How can a small protein grip a surface that mixes charged side chains, oily patches and exposed backbone? Each needs a different partner, and any polar group that gets buried must be repaid for the water it loses. This site on a bacterial Nudix hydrolase domain-containing protein poses that problem to a helical minibinder of 94 residues.

Target sequence: MHNIQKNTPLANNHISVDCVVIGFDGEQLKVLLVKRAGEDNGEVYHDMKLPGSLIYMDEDLDEAAQRVLYELTGLKNVNLMQFKAFGSKNRTSNPKDVRWLERAMQSRVERIVTIAYLSMVKIDRTLDKNLDDHQACWIALKDVKTLAFDHNLIIKEAMTYIRQFVEFNPSMLFELLPRKFTAAQLRILFELVYDKAVDVRNFHKKIAMMEYVVPLEEKQQGVAHRAARYYKFDKKIYNKVRR

Starting binder: GRLARRYRRIAAVADRRTQRRLRRLLRALSPAEREQVIGVLSDVALLAQTPRDRRAVRRRLARIVDETLDNVVPGGDNQPLPIRVFARYGFASV

Folding the sequences together gives this model.
Amino acid sequence: MHNIQKNTPLANNHISVDCVVIGFDGEQLKVLLVKRAGEDNGEVYHDMKLPGSLIYMDEDLDEAAQRVLYELTGLKNVNLMQFKAFGSKNRTSNPKDVRWLERAMQSRVERIVTIAYLSMVKIDRTLDKNLDDHQACWIALKDVKTLAFDHNLIIKEAMTYIRQFVEFNPSMLFELLPRKFTAAQLRILFELVYDKAVDVRNFHKKIAMMEYVVPLEEKQQGVAHRAARYYKFDKKIYNKVRR
Amino acid sequence: GRLARRYRRIAAVADRRTQRRLRRLLRALSPAEREQVIGVLSDVALLAQTPRDRRAVRRRLARIVDETLDNVVPGGDNQPLPIRVFARYGFASV
């Protein structure tokens, strides 16, 4: 921030990026949202939106996605994957959203296409203060309310994308887990992604067949229940078995 | 009126330095640009719902005002100067 150029680049009035950052805290899937506030017809409102903004004329889409995510949430060094463009002619037709956006633009809102990006991250609670400083927070997917623009649809489509591609690239799921994880953590994650209950015994058999999910000698410590065995995801084994 | 109310909302959150720099910024802007800047900063000020939020929002207001003021330079662009700054802070998000 202290190195901001005085010659801020021109924004593209027609193209934005929005970032869907999905996290797992060991119990729930969450999405990273930023707070929005405004006043509409004399009434103050508070809601939320995805981290997103117009791109600058002199930056590539991937650059814009990383910049926007960092500027609005403080998150950096995340793997962002472009997954879909959203260009419905009605996506900017909600009068509340239009008035909010026009306040910043001083001109009529023109048609805006957004390029959506997806990241799957493990939730790091040490970053909670930084998120708060950006008016950003993790919201459980089941608790997401009406968002700005078409952002509810964008999240829904991101979850569909995740389900489709986990079958072909299971390594994607392990982005949501710590480096060492328990079978229960992995099972819960499977249940949340597929929105289906998973039998514990059948799941343990499934793990045993996953060569890239390697058991460790280390077990959970500091827990009140029977200590569970840790596992790790081995990317090298994964790449070998998927040739 | 509405503009004065919104300005008071900003002033209730912003520190004294930011208020001085905001006044300097507003003097350099057209009436339409003043209304735009006050409207956006008033929306930012509304994010200050708790004492913790208030500290973070105060810093955010300072950064927006400083950056906007630093970009108010003679020799215009085809795009309104404030939108370039507001895009950084997610107020041109769609």

The structures and binding effects here are computed rather than measured, and they may be mistaken. Each mutant is compared with the parent, the best design so far.

## Mutant 1: Q49R

Is binding to the target enhanced by Q49R?

Result: No, predicted binding is essentially unaltered. Q49, in a binder loop, lies against target H46 and hydrogen bonds to it. Arginine keeps the packing without the hydrogen bond, which suggests that this bond adds little. The starting design remains the parent.

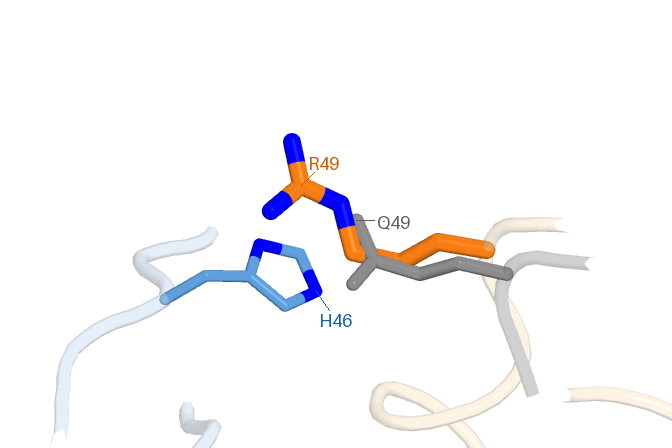
Q49R beside target H46, with the old side chain in gray, the new one in orange and the target in blue. Here and below, any dashes link polar atoms that lie close in one sampled model; the discussion ignores those that don't recur across predictions.

## Mutant 2: R5V and D43V

Is binding diminished in the mutant carrying R5V and D43V?

Result: Yes, it is predicted to be diminished, and the pair is dropped. In binder helix 1, V5 cannot replace the salt bridge from R5 to target E39. In helix 3, V43 touches target R103 but gives up the aspartate's salt bridge to it and its packing on target A37 and G38. Binder Q36 and V40 also lose contacts, although D53 gains a bridge to target K35. Either substitution, or both, could be responsible.

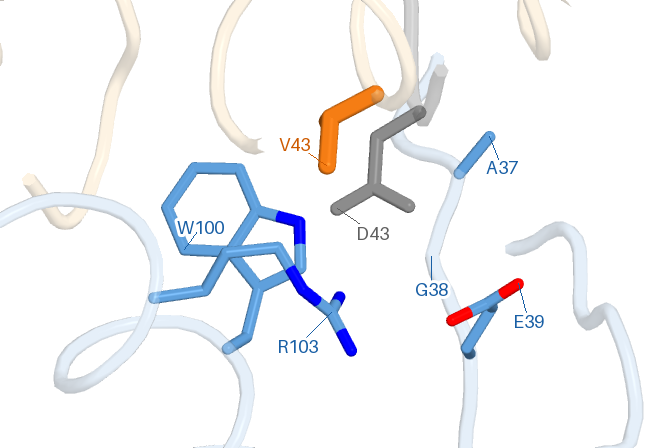
D43V with target A37, G38, E39, W100 and R103.

## Mutant 3: E67Y

Would E67Y disrupt binding to the target?

Result: No, modelled binding looks undisturbed. E67, in binder helix 4, touches target I4 and hydrogen bonds to target T8, whereas tyrosine simply rests against T8. A few contacts elsewhere disappear at no evident cost. The glutamate seems dispensable, but the parent stays.

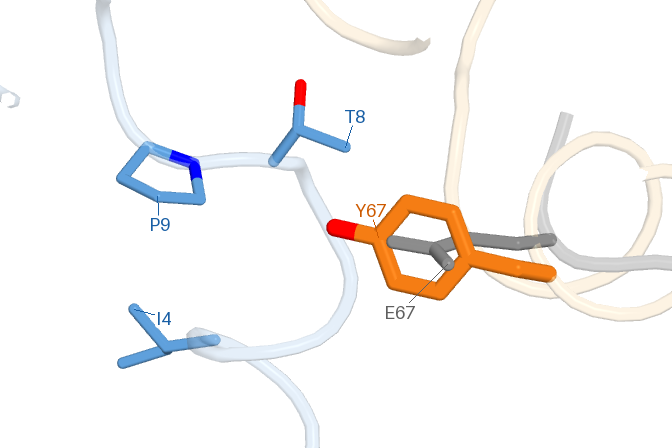
E67Y near target I4, T8 and P9.

## Mutant 4: F91Q

Can the F91Q mutant out-bind the parent?

Result: Yes, it is predicted to, and it becomes the new parent. F91, in the binder's C-terminal loop, packs against target W100, while glutamine only grazes target W100, L101 and A104. Binder S93 now reaches W100 and binder I83 reaches A104, though some packing elsewhere is lost. Removing a rigid ring may let its neighbours settle better, so an aromatic contact is worth questioning even when it looks attractive.

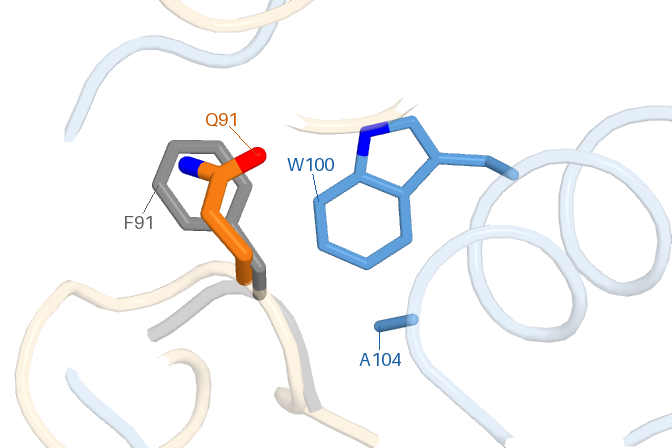
F91Q beside target W100 and A104.

## Mutant 5: I83V

After I83V, how well does this binder bind?

Result: Probably about as well as before, by prediction. I83, in binder helix 5, touches target L54, A104 and M105. Valine, one carbon smaller, keeps only M105, and binder N71 gains a hydrogen bond to target T8. A smaller hydrophobic group apparently suffices at this oily patch. The parent keeps I83.

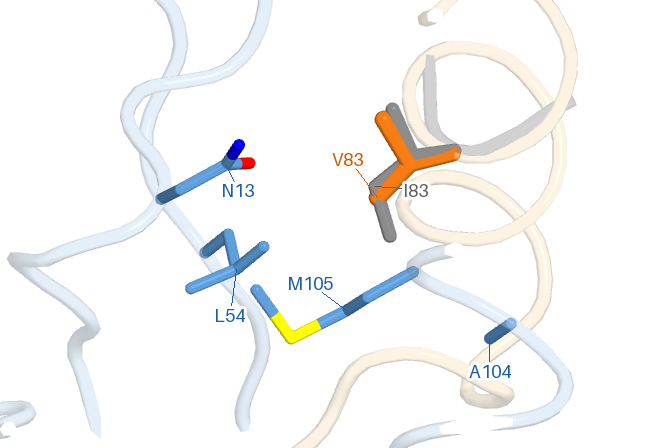
I83V among target N13, L54, A104 and M105.

## Mutant 6: Q49E and I83Q

Is binding enhanced by Q49E together with I83Q?

Result: No, predicted binding is diminished, and neither is kept. Binder E49 adds a hydrogen bond to target H46. Binder Q83 hydrogen bonds to target N13 but abandons target L54, A104 and M105. Hydrogen bonds compete with water and may be poor payment for lost hydrophobic packing, though the effects of the two substitutions cannot be separated.

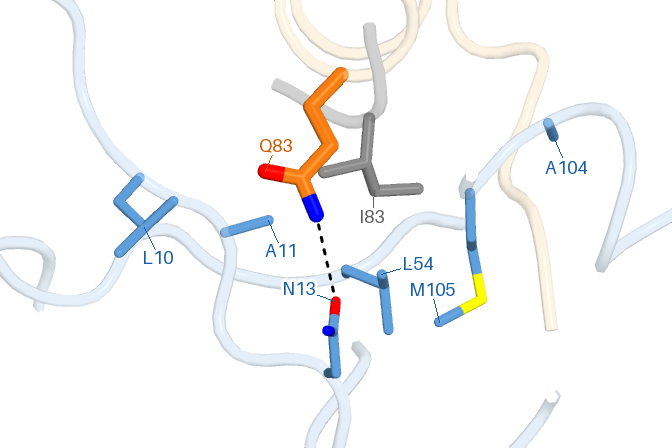
I83Q with target L10, A11, N13, L54, A104 and M105.

## Mutant 7: R52D and N71Y

Is binding diminished in the mutant with R52D and N71Y?

Result: No, computed binding is undiminished, and the parent stands. Both positions lie in binder helix 4. R52 forms a salt bridge with target D133 and a hydrogen bond to the backbone of target K129, and aspartate keeps neither. Y71 leans on target T8, which asparagine only brushes. Binder R59 picks up a bridge to D133, which may cushion the charge reversal.

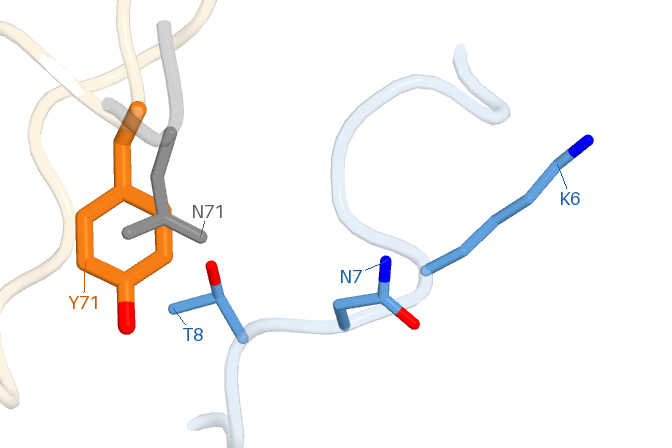
N71Y near target K6, N7 and T8.

## Mutant 8: L3Q

Would L3Q disrupt binding?

Result: No, binding looks undisturbed in the prediction. Neither leucine nor glutamine makes lasting contact with the target from this spot in binder helix 1, which probably explains the indifference. The substitution is not carried forward.

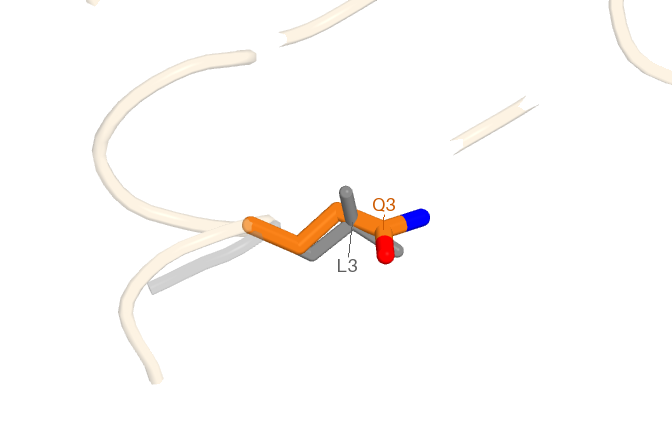
L3Q, with no target residue close enough to be drawn.

## Mutant 9: R52F

Can the R52F mutant out-bind the parent?

Result: No, the prediction is a tie, so R52 stays. Phenylalanine exchanges the arginine's contacts with target K129 and D133 for packing against target D132. Binder R59 again bridges to D133, and binder S93 gains a hydrogen bond to target K49. This acidic patch does not seem to need a positive charge at binder position 52.

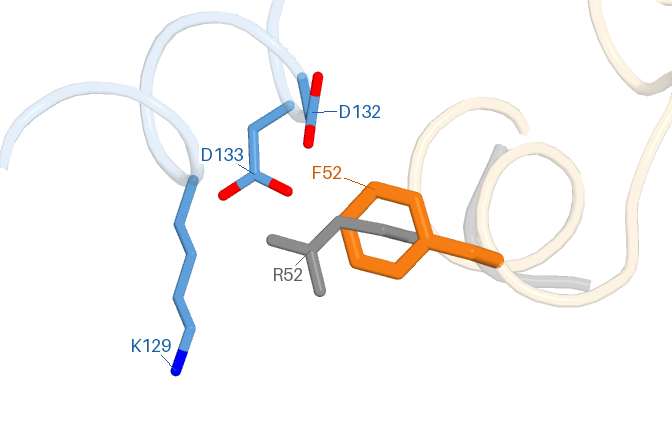
R52F beside target K129, D132 and D133.

## Mutant 10: R52Q

After R52Q, how well does the binder hold its target?

Result: It is expected to bind about as well as before, and the parent is unchanged. Glutamine only skims target D132, while binder S93 again bonds to target K49. This time binder R59 gains no bridge, so the simpler inference is that the contacts of R52 are worth little, as is common for salt bridges exposed to water.

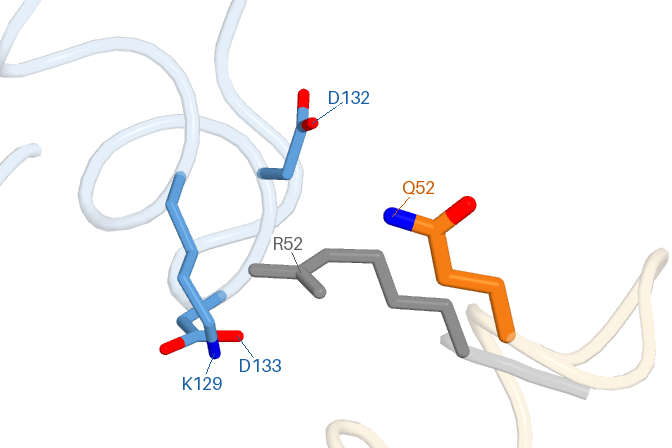
R52Q beside target K129, D132 and D133.

## Mutant 11: A87L and R88L

Is binding enhanced by combining A87L and R88L?

Result: No, modelled binding is diminished, and the pair is discarded. In binder helix 5, L87 packs against target L54, but the alanine's backbone hydrogen bond to target S53 is gone. L88 loses the arginine's salt bridge to target E71 and finds no lasting partner. Added hydrophobic bulk apparently fails to repay these polar contacts, though neither loss is tested alone.

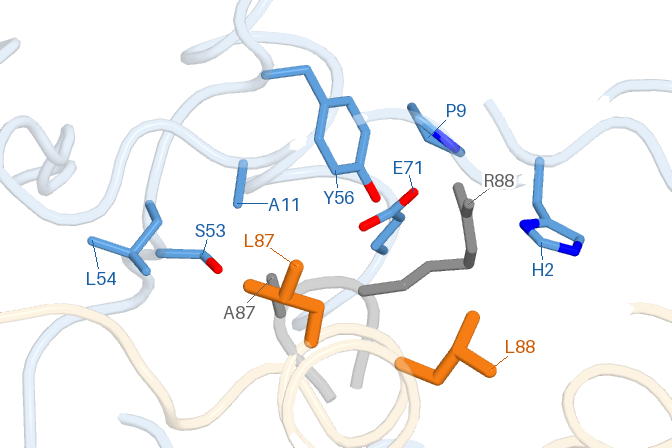
A87L and R88L with target residues including S53, L54, Y56 and E71.

## Mutant 12: G39E

Is binding diminished in the G39E mutant?

Result: Yes, predicted binding is diminished, so glycine stays. This position in binder helix 3 lies near target R103, yet glutamate forms no salt bridge and, like glycine, hardly touches it. Elsewhere, contacts are both gained and lost, and they do not explain the decline. Placing opposite charges near each other does not ensure that they pair.

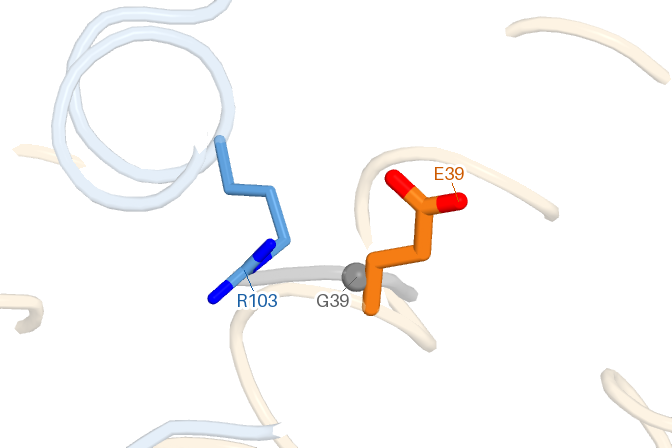
G39E near target R103.

## Mutant 13: Q49M and A87N

Would Q49M with A87N disrupt binding?

Result: No, computed binding looks undisturbed, and the parent is retained. Methionine lies against target H46 as glutamine does. Binder N87 keeps the backbone hydrogen bond to target S53, touches target L54 and bonds to its backbone. Meanwhile, binder A92 loses its own backbone bond and packing with L54, so the exchange may simply cancel out.

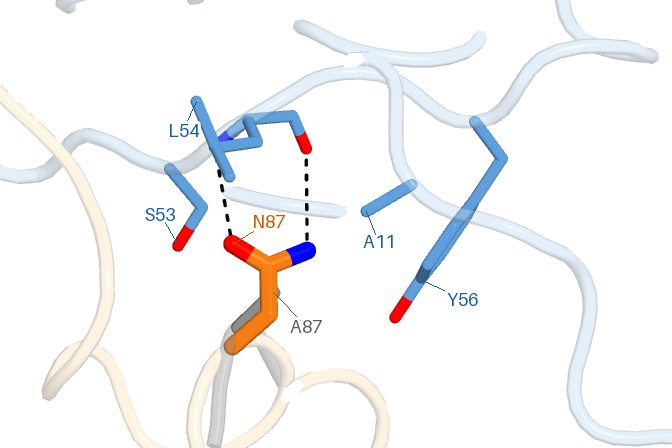
A87N with target A11, S53, L54 and Y56.

## Mutant 14: Q49R and P82L

Can a mutant with Q49R and P82L out-bind the parent?

Result: Yes, by prediction it can, and both substitutions join F91Q in the new parent. Binder R49 keeps the packing on target H46, and position 82 in helix 5 has no lasting target contact before or after. Binder Q36, Q79 and R84 gain packing on target A104, R108 and Y56, respectively, while a few other contacts lapse.

Proline constrains the backbone, so leucine may let helix 5 sit differently. The tie for Q49R alone fits that idea, but it comes from a different parent, and P82L is not tested by itself.

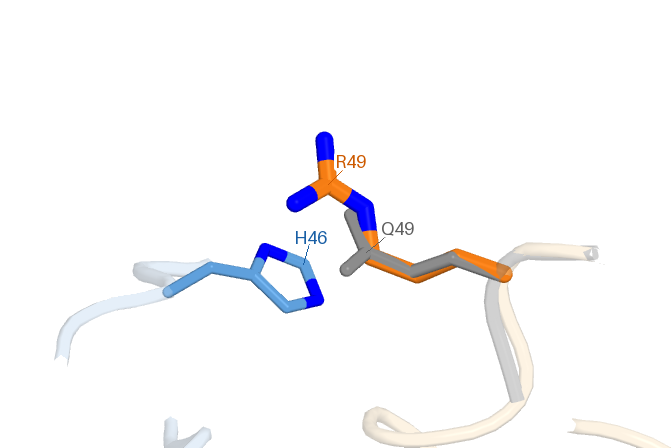
Q49R beside target H46.

## Mutant 15: D43N and V94A

After D43N and V94A, how well does this binder bind?

Result: Predicted binding is about the same as before, and neither is adopted. Binder N43 loses the salt bridge to target R103 but lies against target A37 and G38. At the binder's C-terminus, A94 keeps the backbone hydrogen bonds to target R91 and H151 and still touches target I112 and F149. The R103 bridge looks dispensable here, so its loss alone may not explain mutant 2.

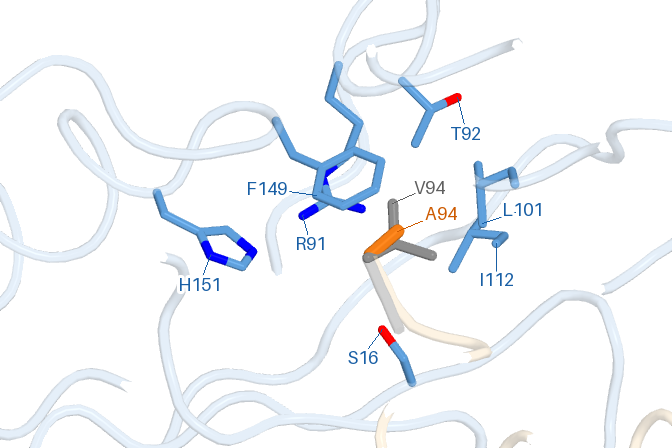
V94A among target residues including R91, I112, F149 and H151.

## Mutant 16: R52E and Q91M

Is binding enhanced by R52E with Q91M?

Result: No, it is essentially unaltered in the prediction, and the parent stays. Binder E52 loses the bridge that arginine makes to target D132 in this parent. Binder M91 packs against target W100, which glutamine only grazes. Touching W100 therefore seems harmless in itself, and the gain from F91Q may reflect a flexible chain replacing a ring more than a change in polarity.

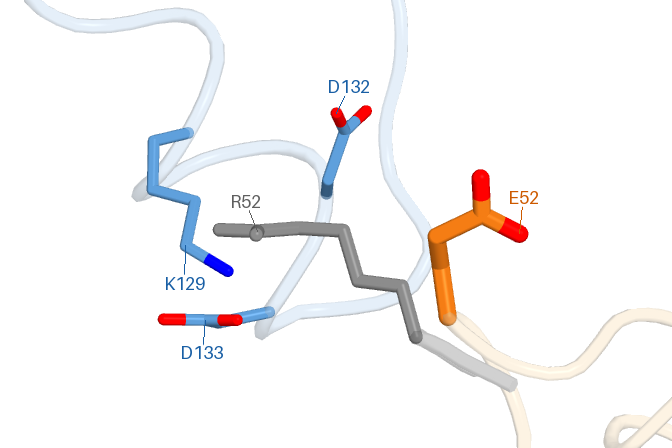
R52E near target K129, D132 and D133.

## What this target wants

The best design is mutant 14, which carries Q49R, P82L and F91Q. It is predicted to bind far better than the start, with a confidently modelled interface.

Final binder: GRLARRYRRIAAVADRRTQRRLRRLLRALSPAEREQVIGVLSDVALLARTPRDRRAVRRRLARIVDETLDNVVPGGDNQPLLIRVFARYGQASV

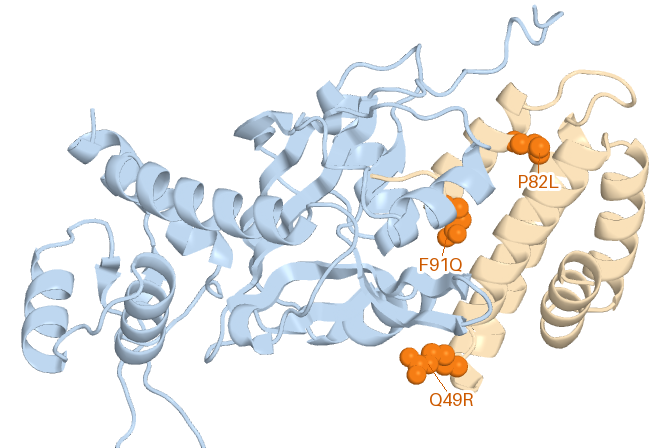
The whole final complex, with the target in pale blue, the binder in pale orange and the side chains of Q49R, P82L and F91Q as orange spheres.

The predictions favor a binder whose helix 5 and tail combine hydrophobic packing with backbone hydrogen bonds. Binder position 83 suits isoleucine or valine against target M105, and F86 covers target A104. Position 87 suits a residue that preserves the backbone bond to target S53, next to an R88 that pairs with target E71. In the tail, the backbone of A92 meets target L54, and a small hydrophobic residue at 94 rests on target I112 and F149. Glutamine is favored over phenylalanine at binder position 91, where methionine also appears acceptable, and L82 is favored in combination with R49.

Elsewhere in the best model, binder R5, R6 and R9 pair with target E39, while binder V40, D43, L46 and L47 supply packing from helix 3. Asparagine appears tolerated at 43, and binder positions 49 and 52 accept varied chemistry, even charge reversal at 52.

The predictions argue against glutamate at binder position 39 and against three pairs: R5V with D43V, Q49E with I83Q, and A87L with R88L. Each pair either puts oily side chains where charges meet or puts a polar one on an oily patch.